# Design review: a minibinder against a bacterial enoyl-CoA hydratase/isomerase family protein

The target was a bacterial enoyl-CoA hydratase/isomerase family protein.

Target sequence: MEKEKIQIEIIQNVAVATMDNPPANALSPDLRYEFTSKLDELSENDDVRVLIITGGGEKFFAAGANIPDLLELNREGGLERVTKAREFYNGVAYFKKPVICAINGICMGGGLELALSCDIRIASEHVKVGFPEVNLGLIPGAGGTQRLPRAIGPGWANYLMFTGDAISAQKAFDIGLIQKVVPSEKLVEEALKIADKIKKKGPLAVQAAKSASSRGLEETLERGLDIENEAFAEICETRDKNEGISAFLGKRKPQFEGK

Starting binder sequence: SDLVDRLINLLVSIGPQFVDLADDYRERFDELDEGSEEAKDLFENFFDLVITIWASSDIMGKYSGEMESLIDDSEGIIFR

Folding the sequences together gives this model.
Amino acid sequence: MEKEKIQIEIIQNVAVATMDNPPANALSPDLRYEFTSKLDELSENDDVRVLIITGGGEKFFAAGANIPDLLELNREGGLERVTKAREFYNGVAYFKKPVICAINGICMGGGLELALSCDIRIASEHVKVGFPEVNLGLIPGAGGTQRLPRAIGPGWANYLMFTGDAISAQKAFDIGLIQKVVPSEKLVEEALKIADKIKKKGPLAVQAAKSASSRGLEETLERGLDIENEAFAEICETRDKNEGISAFLGKRKPQFEGK
Amino acid sequence: SDLVDRLINLLVSIGPQFVDLADDYRERFDELDEGSEEAKDLFENFFDLVITIWASSDIMGKYSGEMESLIDDSEGIIFR
């Protein structure tokens, strides 16, 4: 059996998924397949309330795969390839639990597309991010043209995609792409601190907030409010809603069970 | 400079389809004063592009030591 490319560690309701595909953590078909399988397992694991994704090693978060092979592809081959890859990125984006991306190193192209599929992004202060694809006459093929402008607005998104320029972690923070920048030696610790705050909340409520927000953003405001109303009504039927209110009125800490 | 030559050599080692790209960058570097801010900006751009291509290639493992050395040796430019 080949060595696993995704290492999972579960620590007190937090899963840390570390990409271990040296040297650059290329998002190869084998890695994407393994990662998707592990996401399916984590989704159904009631001990997991938050997922953290990070890169193994010091220099790379993740990189896209197979740019040199694109030279020989035509329309149909290109479409097939990006459609297959899309399943993986959608698996991350629609993961029902919150996903924190801890960007530990170089995060360009497909690596940035993975980061954009996550819910919250934090980065080491030395990280650079960008979409250099236009230098090759290409575009980001795994969601960059869609998720980047949704995250930071079309102005800065177009700047990055049209110039191919990379920006610093601090600039990415300033424009809203990254929610926090920390020293490299504190990155995983900070991701765990954020996860600790989330994991202590009602897990069904957190999942409902993620689902309602992401689904609603694809609709009109009115339709998004309908989605929110239905999510709220469903939360009212949970045991955790009763526990949360009872604990508050009783001045005790709630013990959420995800039911 | 030495860092530019190393990046060019790495890029062309990935595949012959990248020779024209490498030649374009070599010409652009030749038009700039070594050590200028313009040359450093171009180097960052070229470095990011070469890393992206290399990291996606079948030969990534073969040249990982050289790429890691290039990252270390380029740190003062790419993280300024």

All structures and binding effects here were computed rather than measured, and they may be mistaken.

## The target's Gly64 to Pro68 stretch and its flanks

The first mutant, Ser56Asp + Met60Ser, was computed to be favorable and became the baseline. At the end of binder helix 3, Ser56 had hydrogen bonded with the backbone of target Asn66 and Ile67. Asp56 extended that bonding to target Ala65, plausibly because a carboxylate can accept bonds from neighboring backbone amides. In binder helix 4, Met60 had covered target Pro23, Ala24 and Ala26, whereas the smaller serine met only Pro23. The gain belonged to the pair, since neither replacement was made alone.

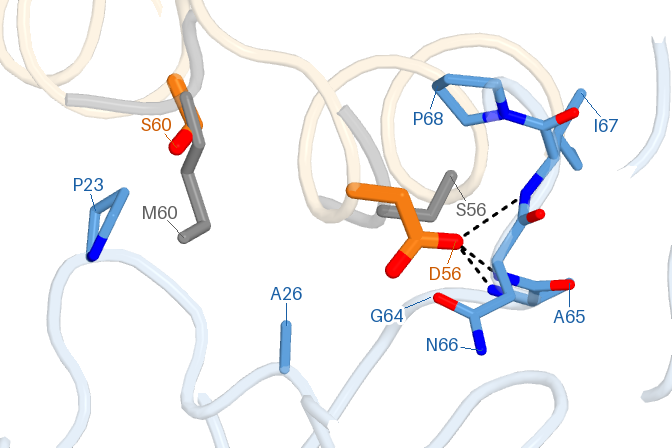
Ser56Asp + Met60Ser near target Pro23, Ala26 and Gly64 to Pro68, with old side chains gray, new ones orange and target residues blue. Here and below, any dashes link polar atoms that lie close in one sampled model; the text counts only contacts that most of the models share.

Asp56Val was expected to reduce affinity sharply. The aspartate's hydrogen bonds to the backbone of target Ala65, Asn66 and Ile67 gave way to a model in which the binder could not be reliably placed. Valine's branched hydrocarbon side chain cannot accept hydrogen bonds, which suggested that this site needed a polar group.

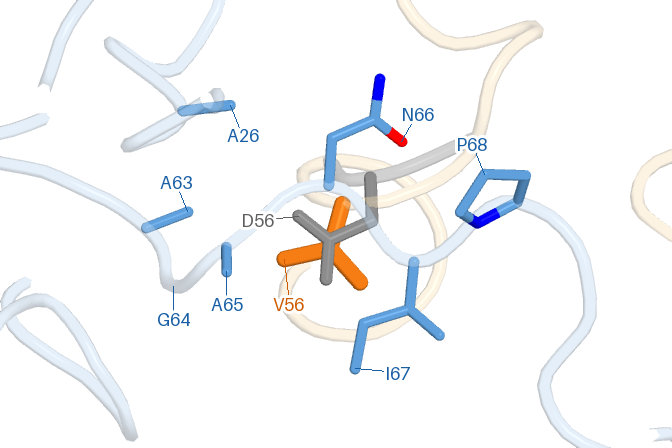
Asp56Val beside target Ala26 and Ala63 to Pro68.

Ile53Tyr + Glu68Arg was computed to be highly unfavorable. In the baseline, binder Ile53 on helix 3 lay against target Ile67 and Leu136, and binder Glu68 on helix 4 against target Lys59. The mutant gave no dependable complex. Tyrosine may have crowded the hydrophobic patch, or arginine may have repelled the lysine, but the effects could not be separated.

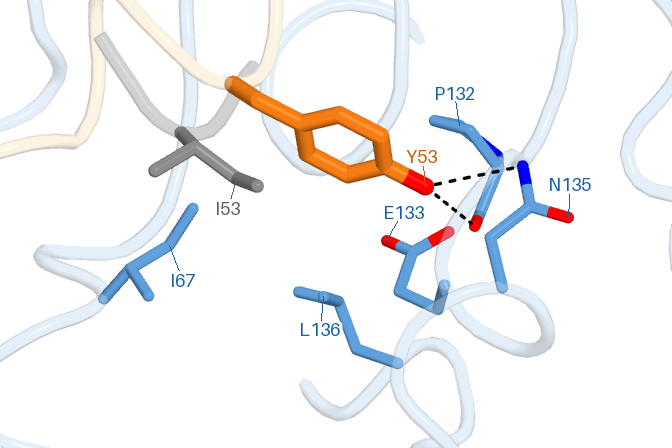
Ile53Tyr among target Ile67, Pro132, Glu133, Asn135 and Leu136.

Glu68Gln + Ile71Ala, both in helix 4, was expected to hurt. Binder residue 68 moved from target Lys59 to Pro23. Binder Ile71 had spanned target Lys59, Phe60 and Ile106, but alanine reached only Phe60. Binder Trp54 also left that ring, and Asp56 lost its bond to target Ala65. Thinner hydrophobic packing was a likely cost, apparently not repaid by a new salt bridge from binder Glu75 to target Lys59.

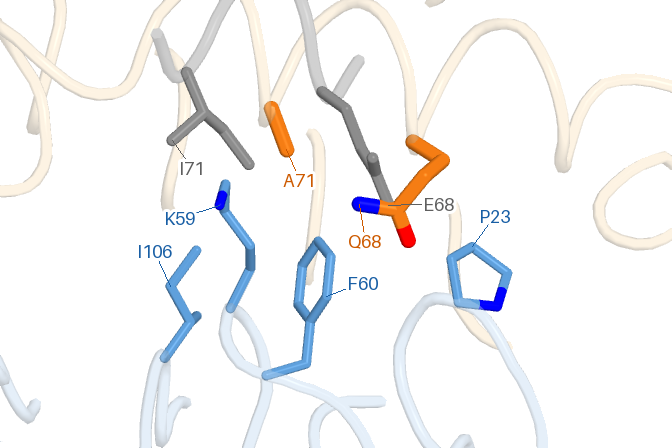
Glu68Gln + Ile71Ala with target Pro23, Lys59, Phe60 and Ile106.

## Helix 3 along target Pro132 to Leu136

Gln17Ile + Thr52Ile left predicted affinity about the same and was not kept. Binder residue 17, in helix 2, touched target Leu71 with either side chain. In helix 3, Ile52 retained threonine's contacts with target Gly64 and Pro132 and added Met108. Losses nearby may have offset this, as binder Ile51 parted from target Phe60 and binder Asp56 from target Pro68.

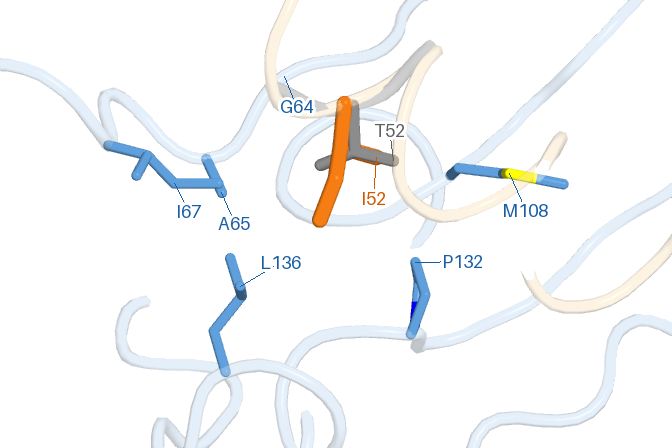
Thr52Ile amid target Gly64, Ala65, Ile67, Met108, Pro132 and Leu136.

The helix 3 mutant Asn45Glu + Leu49Val was expected to enhance affinity, and both replacements were carried forward. Binder Asn45 had only grazed target Asn135 and Thr163 to Asp165, while the longer glutamate settled against Asn135. Val49 met target Asn135 and Leu136 as leucine had. Elsewhere, binder Ile51 traded target Ile106 for Met108, Phe79 gained target Val127, and Thr52 drew back from target Gly64 and Pro132. The helix may have seated differently, though neither replacement could be credited alone.

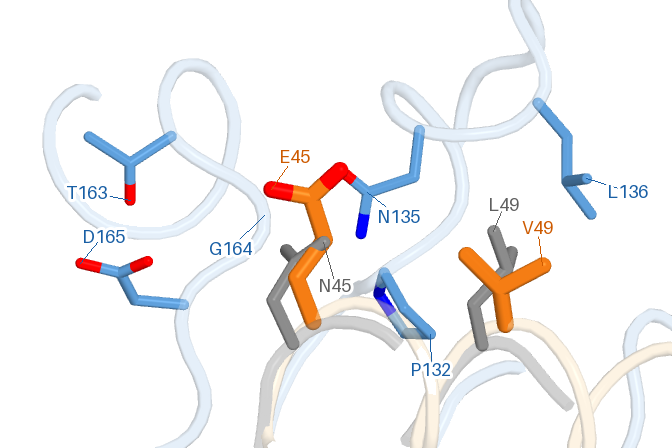
Asn45Glu + Leu49Val facing target Pro132, Asn135, Leu136 and Thr163 to Asp165.

## The rim and the target's Pro23 and Phe60 patch

Ile78Asp, near the end of helix 4, was computed to be unfavorable. Isoleucine had only brushed target Lys128, and aspartate made no lasting contact. The salt bridge from binder Asp48 to Lys128 disappeared, and binder Arg80 brought its own positive charge near that lysine. Binder Ile51 and Phe79 also lost target Phe60 and His126, respectively. The isoleucine may therefore have served to hold its neighbors in position.

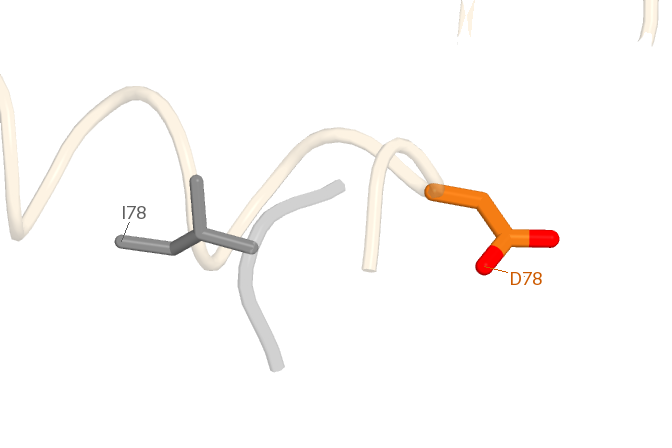
Ile78Asp, with the old binder superimposed on the new pose.

Ser60Phe + Ile71Phe was expected to hurt severely. Binder Ser60 had rested on target Pro23, and binder Ile71 on target Lys59, Phe60 and Ile106. With both replaced, no trustworthy binding arrangement emerged. Rigid aromatic rings may have been too bulky for this face of helix 4, although either one could have been responsible.

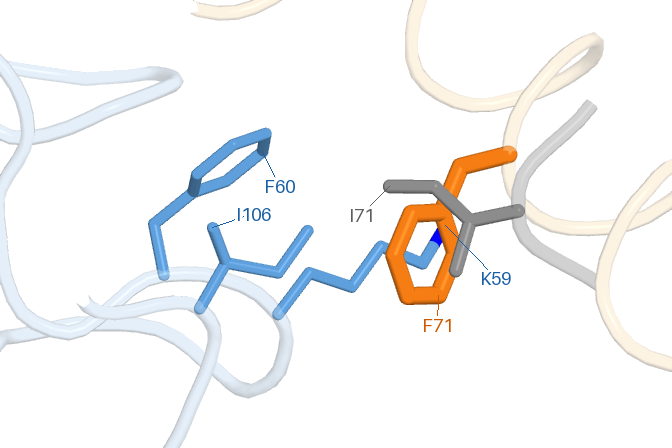
Ile71Phe against target Lys59, Phe60 and Ile106.

In helix 2, Tyr25Arg was expected to reduce affinity. Tyrosine had made only glancing contact with target Asn135, and arginine found no stable partner on the target. Binder Trp54 also lost target Ala24. These small changes did not clearly explain the result.

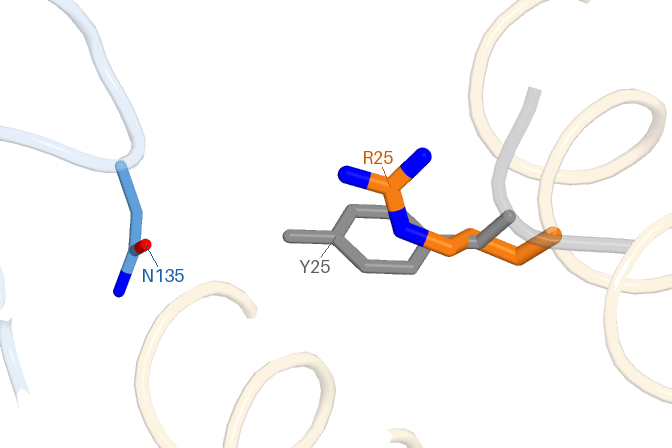
Tyr25Arg near target Asn135.

Tyr25Gln + Ser60Arg was computed to be strongly unfavorable. Glutamine gave up tyrosine's faint contact with target Asn135, and binder Glu45 lost that residue too. Arg60 still met target Pro23, as serine had. The contacts did not account for so large a decline, though excess bulk at binder position 60 or lost support from the tyrosine was possible.

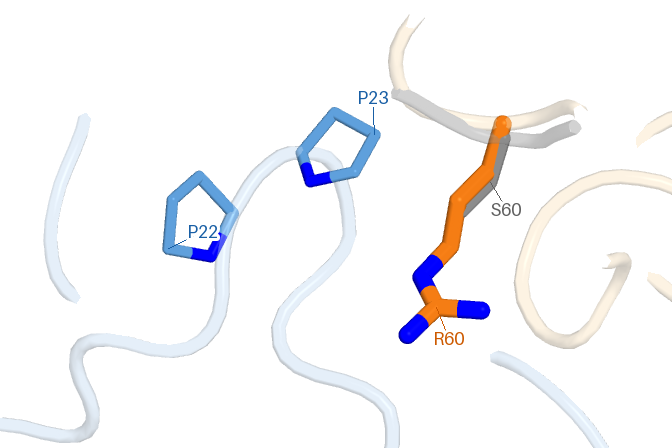
Ser60Arg beside target Pro22 and Pro23.

On its own, Trp54Val in helix 3 was expected to reduce affinity greatly. Tryptophan had stretched across target Pro23, Ala24 and Phe60, and valine held none of them. Binder Met67 picked up Pro23 and Phe60, but binder Ile51, Ser60 and Phe79 all lost packing. The broad indole ring appeared to be an anchor that a short aliphatic group could not replace.

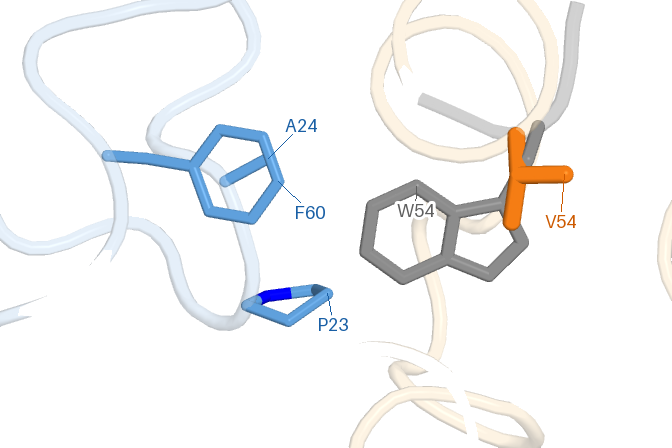
Trp54Val at target Pro23, Ala24 and Phe60.

## The middle of helix 3 near target Met108 and Pro132

Asp48Leu was expected to hurt. The binder's aspartate had lain against target Met108 while forming a salt bridge with Lys128. Leucine kept Met108 and added target Ala166 but could not pair with the lysine. Binder Ile51 also lost target Phe60, and Phe79 lost target Val127. Charge pairing seemed to be worth more here than added nonpolar surface.

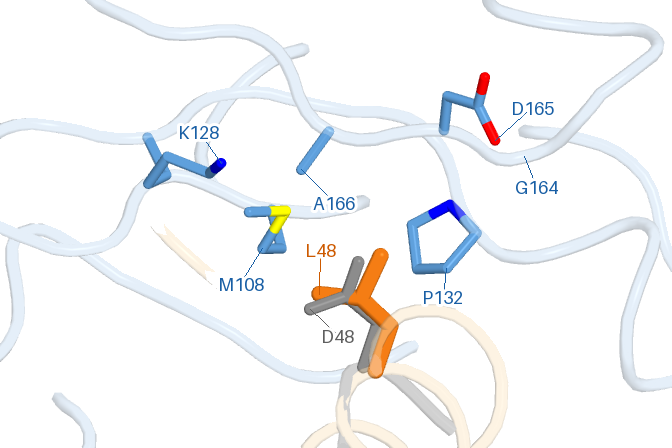
Asp48Leu among target Met108, Lys128, Pro132 and Gly164 to Ala166.

Thr52Leu was computed to be favorable and joined the baseline. By this stage the binder's threonine merely skimmed target Gly64, Ala65, Pro132 and Leu136. Leucine packed against Gly64, Ala65, Pro132 and Glu133, although binder Ile51 let go of target Met108. Its reach probably filled the space between these target segments. Isoleucine, which branches closer to the backbone, had brought no gain in an earlier paired mutant, so shape may have mattered as well as hydrophobicity.

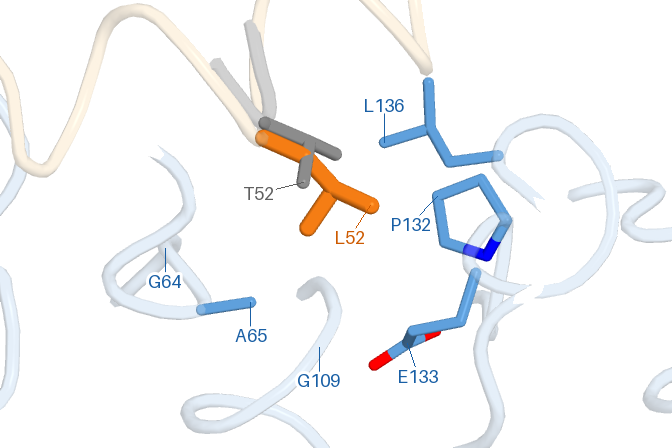
Thr52Leu with target Gly64, Ala65, Gly109, Pro132, Glu133 and Leu136.

## The edges at target Lys128 and Lys59

Glu44Asn + Asp58Pro was computed to be roughly neutral, so the baseline stood. On binder helix 3, the salt bridge from Glu44 to target Lys128 became a hydrogen bond from asparagine, apparently an adequate substitute. Binder residue 58, in the loop after that helix, had no persistent target contact in either form.

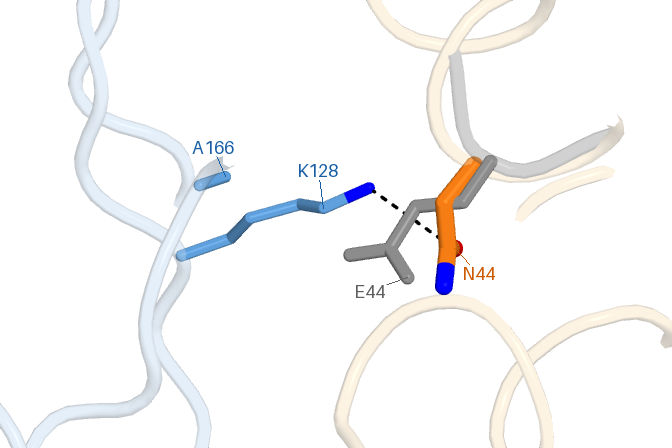
Glu44Asn near target Lys128 and Ala166.

Glu44Asn + Glu68Asp was expected neither to help nor to hurt, and was not adopted. This time binder Asn44 scarcely reached target Lys128, which suggested that the glutamate's salt bridge was dispensable. At binder position 68, aspartate preserved both the negative charge and the contact with target Lys59.

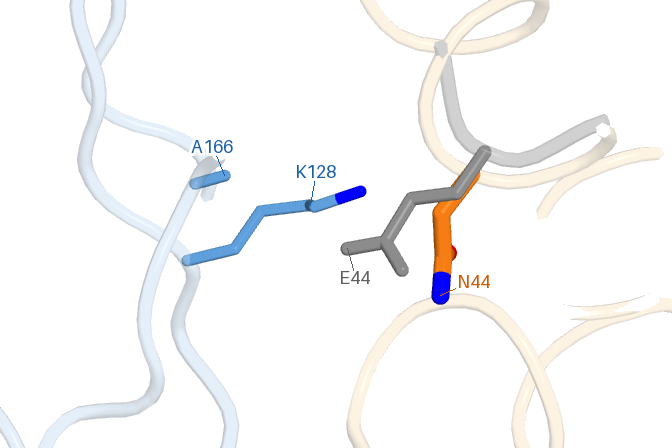
Glu44Asn, from the mutant that also carried Glu68Asp, with target Lys128 and Ala166.

With Asp2Glu + Glu68Asp, predicted affinity was essentially unchanged, and the baseline was retained. Binder residue 2, in helix 1, did not engage the target before or after. Binder Asp68 again lay against target Lys59, suggesting that either acidic side chain could serve there.

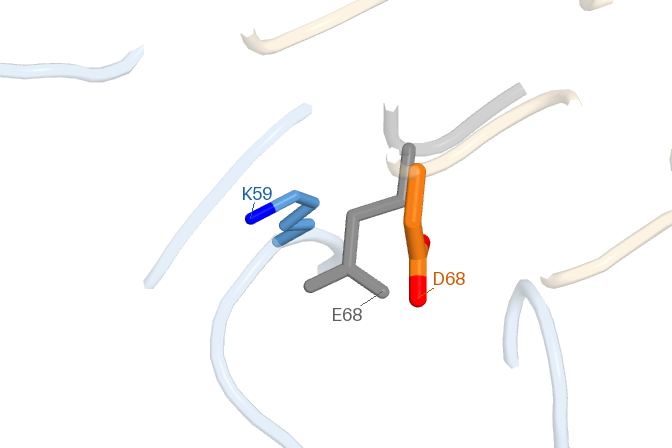
Glu68Asp beside target Lys59.

Ile53Asp + Phe79Leu was expected to hurt badly. Binder Ile53 had touched target Ile67 and Leu136, and aspartate kept only Leu136. On binder helix 4, Phe79 had covered target His126, Val127 and Lys128, and leucine kept only His126. Binder Ile51 shifted from target Phe60 to Ile106 and Met108. Placing a charge on a hydrophobic patch and removing a flat ring were both plausible costs, with their shares unknown.

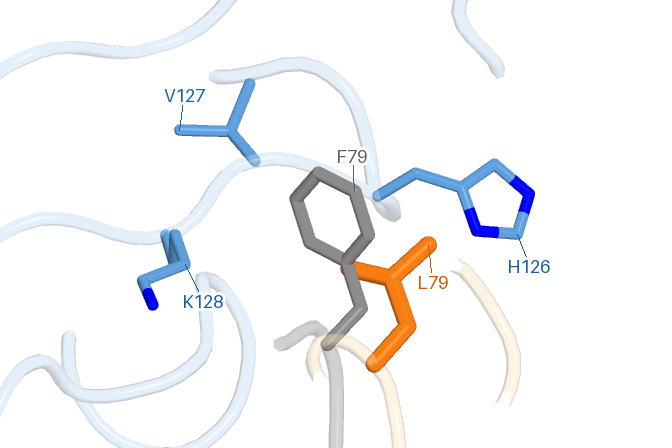
Phe79Leu alongside target His126, Val127 and Lys128.

## The whole interface

The best design carried Asn45Glu + Leu49Val + Thr52Leu + Ser56Asp + Met60Ser. It was computed to be far more favorable than the start, and its interface was predicted with confidence.

Final binder sequence: SDLVDRLINLLVSIGPQFVDLADDYRERFDELDEGSEEAKDLFEEFFDVVILIWADSDISGKYSGEMESLIDDSEGIIFR

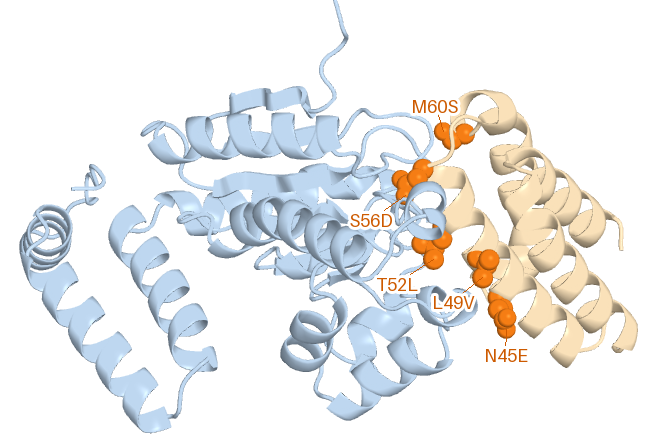
The final complex, with the target pale blue, the binder pale orange and side chains that differ from the start as orange spheres.

The predictions favored an interface carried by binder helix 3, where single replacements gave the clearest evidence. They favored a hydrogen bond acceptor, Asp56, at the backbone of target Ala65 and Asn66, and a broad aromatic, Trp54, over target Pro23, Ala24 and Phe60. They also preferred the nonpolar reach of Leu52 between target Gly64 and Pro132, and an acid, Asp48, paired with target Lys128.

Paired replacements gave less certain support to binder Glu45 and Val49 by target Asn135, aliphatic Ile53 on target Ile67 and Leu136, and Ile71 on target Phe60 and Ile106. The same held for a small Ser60 by target Pro23 and an aromatic Phe79 along target His126 to Lys128. Binder Tyr25 and Ile78 appeared worth keeping despite their scant contact, while positions 2, 17, 44 and 58 tolerated the replacements tried, and 68 accepted either acid.

The predictions disfavored trading the binder's acids at 48 or 56 for hydrocarbons, shrinking Trp54, and placing arginine at 25 or aspartate at 78. More tentatively, they argued against bulk at 60, tyrosine or aspartate at 53, loss of the acid at 68, and a much smaller or larger side chain at 71.